A leucine near the end of a helix marks this site on a J domain-containing protein from Myxococcota, and several heavy-chain side chains of the starting antibody Fv gather around it. All structures and outcomes described here are computed, from predicted complexes assessed at the interface, rather than measured.

Target sequence: MSYREARELARLRHELRQRLLSSHGDGAQAVLARFRQAAEVHSSTSPELRGEYERWKLRFELLMNAPRPN

Starting Fv: VH: EVQLQQSGAEIVRSGASVKLSCAASGFLLTYYKIHWVKQRPEQGLEWIGWISAFFDEAAYAPKFQGKATMTADTSSNTAYLQLSRLTSEDTAVYFCNGRLLGSPNGPFMYWGQGTTLTVSS VL: DVLMTQTPLSLPVSLGDQASISCRSSQSLVDSEGNNLLEWYLQKPGQSPKLLIYKASNRASGVPDRFSGSGSGTDFTLKISRVEAEDLGVYYCFQYFPPPYTFGGGTKLEIK

Binder residues carry the prefix H: (heavy) or L: (light) and are numbered sequentially along each chain. Target residues, such as that leucine, L21, have no prefix.

## Design 1

The pair H:W50L and H:G102H is disfavored by the calculation. Originally, H:W50 rests on L21, and the H:G102 backbone hydrogen-bonds to those of L20 and S22. The variant cannot be placed reliably, so reduced cover of L21 and crowding by histidine are only possible explanations.

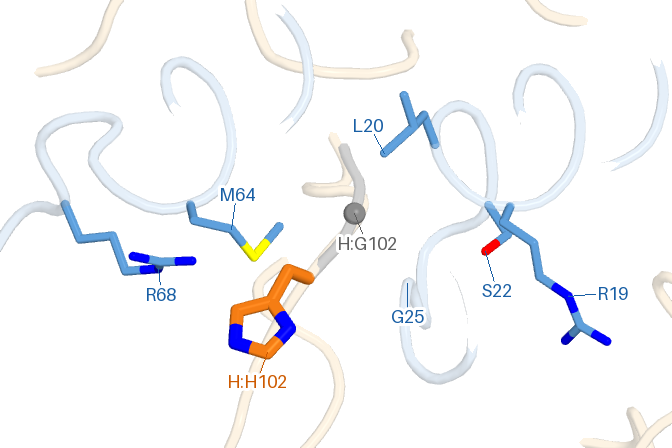
H:G102H is laid onto the earlier pose near L20, S22 and G25, with the old residue gray, the new one orange and the target blue. Dashes in these pictures mark polar contacts in a single prediction; a bond that most other predictions lack is treated as absent in the text.

## Design 2

Together, H:Y31R and L:S32G are predicted to diminish binding. H:Y31 lies against A66 and P67, whereas L:S32 only grazes R19. Arginine may suit that nonpolar patch poorly, but the variant's pose is uncertain.

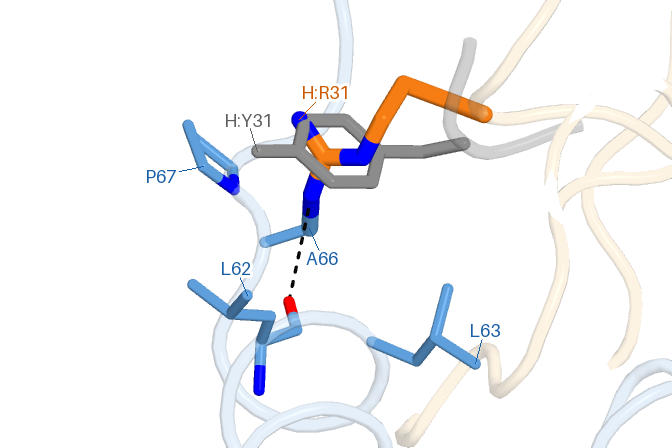
H:Y31R is shown with L62, L63, A66 and P67.

## Design 3

Combining H:F54N, H:P104A and H:Y110I is predicted to destabilize the complex. Beforehand, H:F54 contacts R59, L62 and L63, H:P104 meets M64, and H:Y110 meets P69. All three replacements remove nonpolar surface, a plausible cost, although no dependable structure emerges.

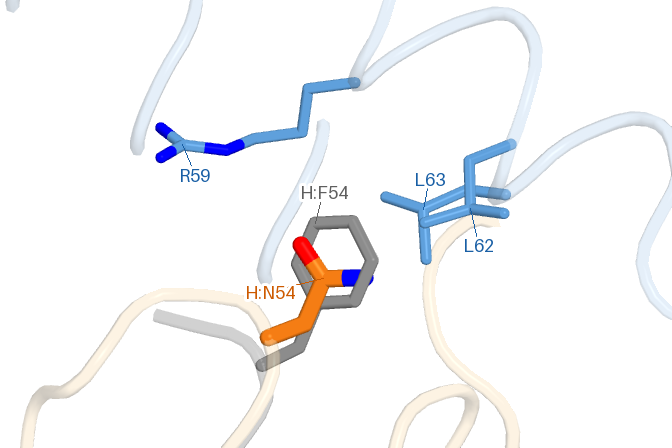
H:F54N appears beside R59, L62 and L63.

## Design 4

H:S103R with H:P107G leaves predicted binding about unchanged and is not kept. The serine's backbone hydrogen bond to G25 gives way to arginine contact with M64 and bonds to the M64 and A66 backbones. These gains may be offset by the nearby positive charge of R68, which also loses contact with H:L100. The glycine gives up only a glancing contact with S23.

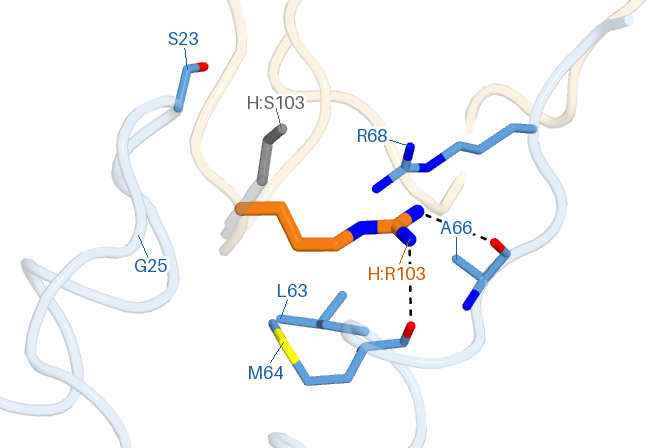
H:S103R is drawn with G25, M64, A66 and R68.

## Design 5

The calculation disfavors H:S52K with H:G106S. The original residues only brush L21 and S23, respectively. Larger side chains may not fit, but without a trustworthy pose the cause remains open.

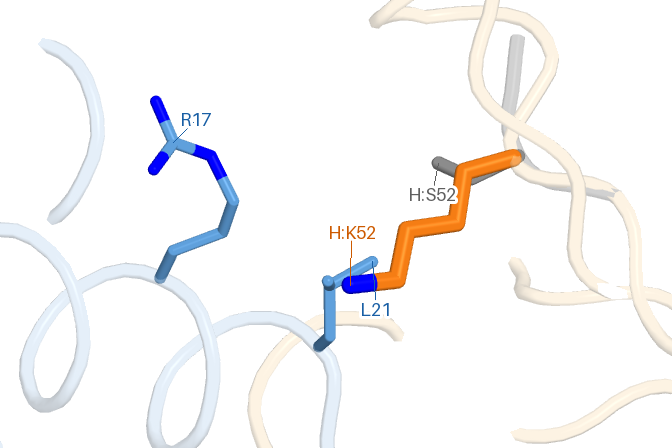
H:S52K is superimposed on the earlier pose near R17 and L21.

## Design 6

H:S103T is essentially neutral in the calculation and is not retained. Threonine preserves the backbone bond with G25 and adds a hydrogen bond to the S23 backbone. Elsewhere, H:Y32 gains a bond to the P67 backbone while H:V2 leaves P69.

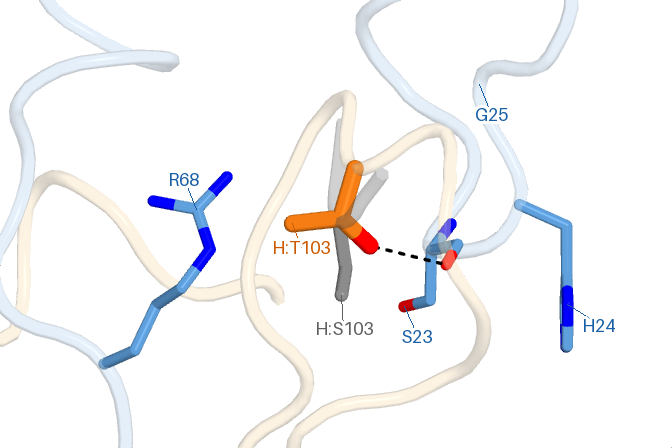
H:S103T is shown near S23, H24 and G25.

## Design 7

Predicted binding diminishes with H:F55L and L:L37A. In the starting design, H:F55 covers L20, L21 and L63, and L:L37 touches H24. Shrinking both probably weakens this packing, though the new arrangement is unresolved.

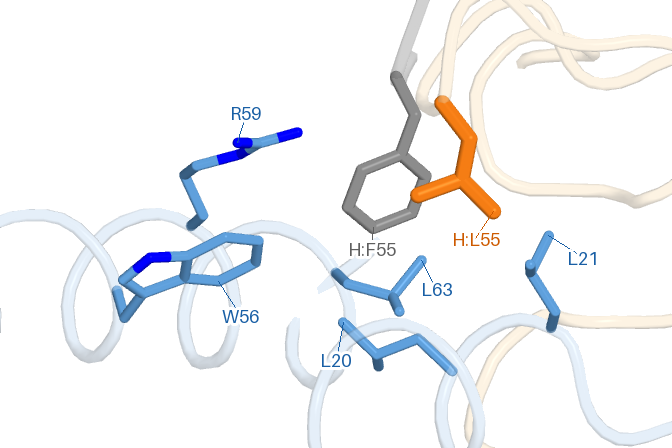
H:F55L appears with L20, L21, W56 and L63.

## Design 8

On its own, H:K33Y is predicted to destabilize the complex. The lysine lies along L21 and hydrogen-bonds to its backbone. A rigid tyrosine may be unable to reproduce that geometry, but no reliable pose confirms this.

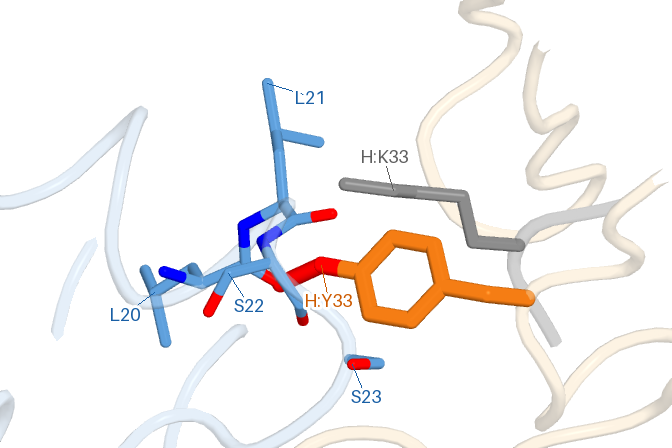
H:K33Y is drawn beside L20, L21, S22 and S23.

## Design 9

The single replacement H:F54I is disfavored by the calculation, so the starting Fv remains the best design so far. Phenylalanine spans R59, L62 and L63, while the variant's placement is uncertain. Hydrophobicity alone seems insufficient here, perhaps because isoleucine is shorter and branches close to the backbone.

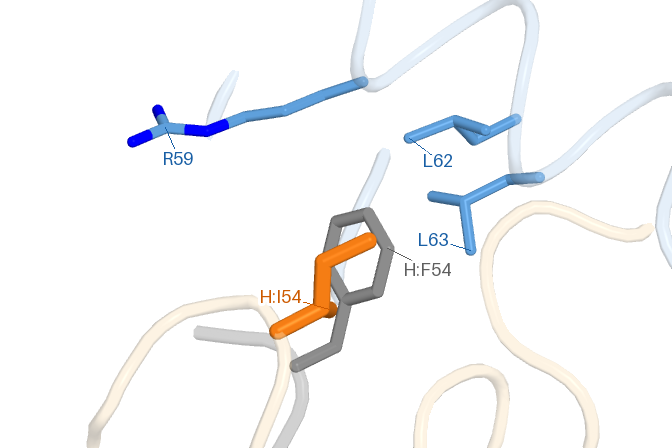
H:F54I is shown against R59, L62 and L63.

## Design 10

H:F54M with H:P104V is predicted to boost binding, and both are carried forward. Methionine keeps only the R59 contact, and position H:104 shifts from M64 to G25 and D26. H:Y31 now reaches L63 and H:L101 reaches L20, although H:V2 leaves P69 and H:G102 loses its bond with S22. Better packing around the target leucines may outweigh these losses, but neither replacement can be credited alone.

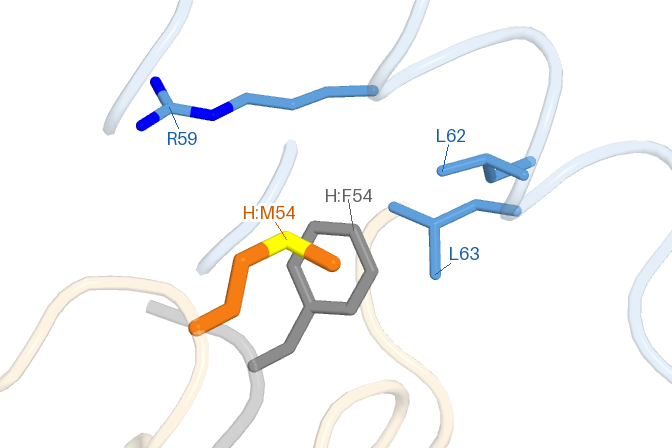
H:F54M appears with R59, L62 and L63.

## Design 11

Adding H:Y31L, H:V104F and L:F97Y is predicted to stabilize the complex greatly, giving a new best design so far. H:L31 keeps the tyrosine's contacts with L62 and L63. H:F104 retains G25 and trades D26 for M64, a better chemical match for a nonpolar side chain. Neither residue at L:97 steadily touches the target, and L:E33 loses both its R19 salt bridge and its proximity to the like-charged D26. The new phenylalanine is a plausible source of the gain, but its effect is not isolated.

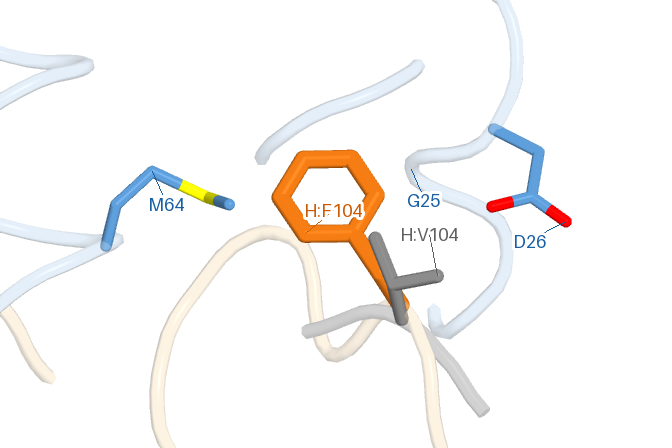
H:V104F is drawn with G25, D26 and M64.

## Design 12

The calculation favors H:F108L, which joins the best design so far. Leucine stays against R68 but releases P69, as does H:Y110. The backbones of H:F104 and H:G106 gain hydrogen bonds to R68, and H:N105 gains one to the M64 backbone. The smaller side chain may let CDR-H3 settle around the arginine.

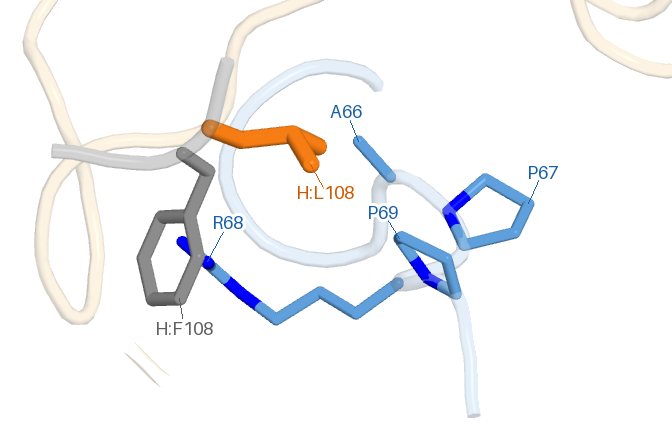
H:F108L is shown beside A66, P67, R68 and P69.

## Design 13

L:E33D makes little difference to predicted binding and is not adopted. The glutamate's salt bridge with R19, present again in the best design so far, is exchanged for aspartate contact with H24. This bridge therefore appears dispensable.

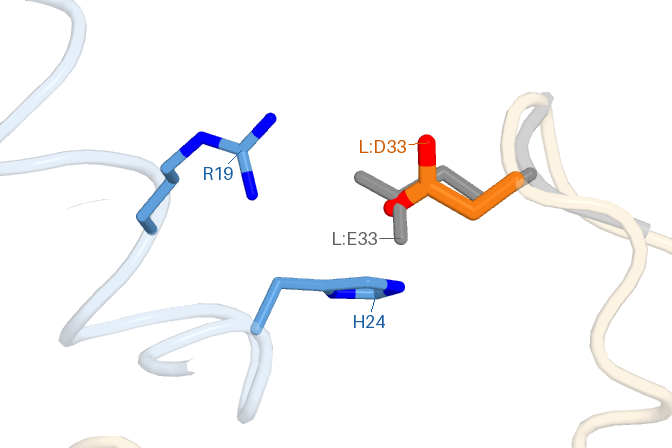
L:E33D appears with R19 and H24.

## Design 14

Together, H:F55L, H:F104Y and H:N105Q are predicted to diminish binding sharply. H:L55 retains L20 and L21 and bonds to R17 through its backbone, but lacks the ring's packing against R17 and W56. H:Y104 keeps G25, F60 and M64 while losing L20, L63 and the R68 bond, perhaps because its hydroxyl suits this nonpolar pocket poorly. H:Q105 merely grazes R68, without the asparagine's bonds to M64 and R68. Bonds from H:S103 to S23 and H:P107 to R68 also disappear. The penalty cannot be assigned to one replacement.

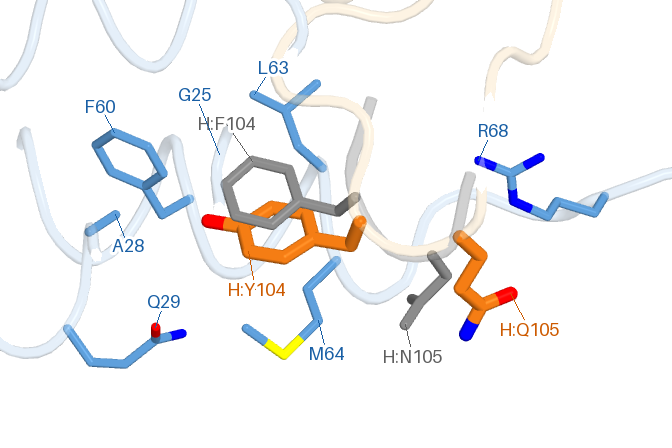
H:F104Y and H:N105Q are drawn with G25, F60, L63, M64 and R68.

## Design 15

H:L100G with H:L101F is strongly disfavored by the calculation. H:L100 ordinarily sits against L63 and A66, and H:L101 nestles among L20, L21 and L63. Glycine may leave a gap and phenylalanine may overfill its space, though the variant yields no credible pose.

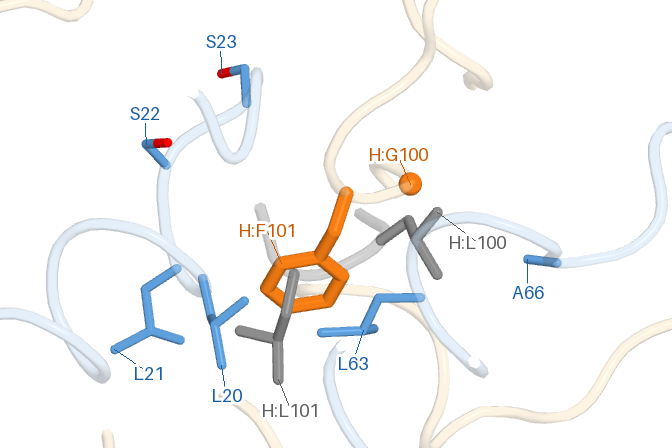
H:L100G and H:L101F are shown near L20, L21, L63 and A66.

## Design 16

H:G106Y is predicted to destabilize the complex. The glycine backbone hydrogen-bonds to R68, whereas tyrosine only skims P69. H:N105 and H:P107 also lose their bonds to R68, and H:N105 its bond to M64. New contacts of H:K33 with L21 and L:D31 with H24 do not compensate. Glycine probably permits the loop shape that holds R68.

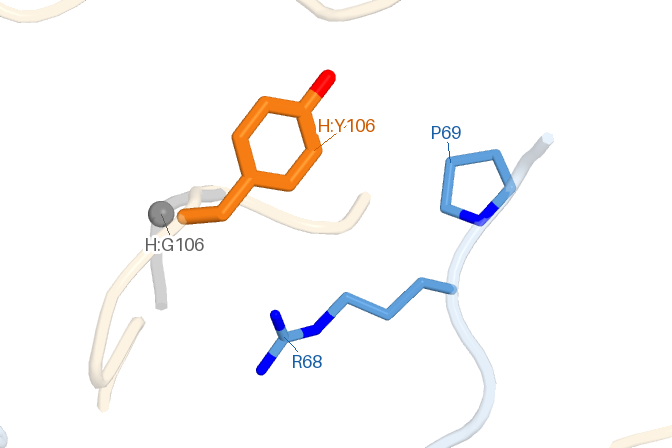
H:G106Y appears beside R68 and P69.

## The final design and the target's preferences

Design 12 is the best overall and is strongly favored over the start by the calculation. It carries H:Y31L, H:F54M, H:P104F (by way of valine), H:F108L and L:F97Y.

Final Fv: VH: EVQLQQSGAEIVRSGASVKLSCAASGFLLTLYKIHWVKQRPEQGLEWIGWISAMFDEAAYAPKFQGKATMTADTSSNTAYLQLSRLTSEDTAVYFCNGRLLGSFNGPLMYWGQGTTLTVSS VL: DVLMTQTPLSLPVSLGDQASISCRSSQSLVDSEGNNLLEWYLQKPGQSPKLLIYKASNRASGVPDRFSGSGSGTDFTLKISRVEAEDLGVYYCFQYYPPPYTFGGGTKLEIK

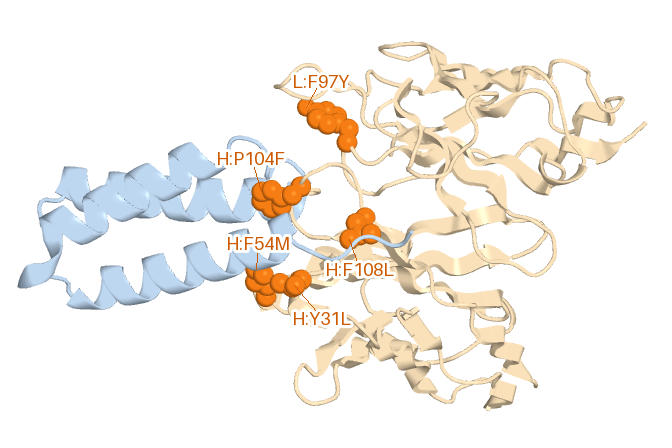
The final complex shows the target in pale blue, the binder in pale orange and the side chains that differ from the start as orange spheres.

The predictions favor nonpolar cover of the target's helical surface around L20, L21 and L63. Leucines at H:31, H:100 and H:101, tryptophan at H:50 and phenylalanines at H:55 and H:104 provide it, with H:F104 also reaching F60 and M64, and H:M54 lying against R59. Polar contacts frame this patch: H:K33 and H:G102 bond to the target backbone, and H:E57, never varied, pairs with R17. R68 is best served by CDR-H3 backbone hydrogen bonds, with glycine at H:106 and leucine at H:108.

H:103 and L:33 tolerate the replacements tried. The calculation argues against tyrosine at H:33 or H:106 and isoleucine at H:54. Less certainly, because they occur only in combinations, it also disfavors smaller side chains at H:50, H:55 and H:100, a ring at H:101 and a hydroxyl on the ring at H:104.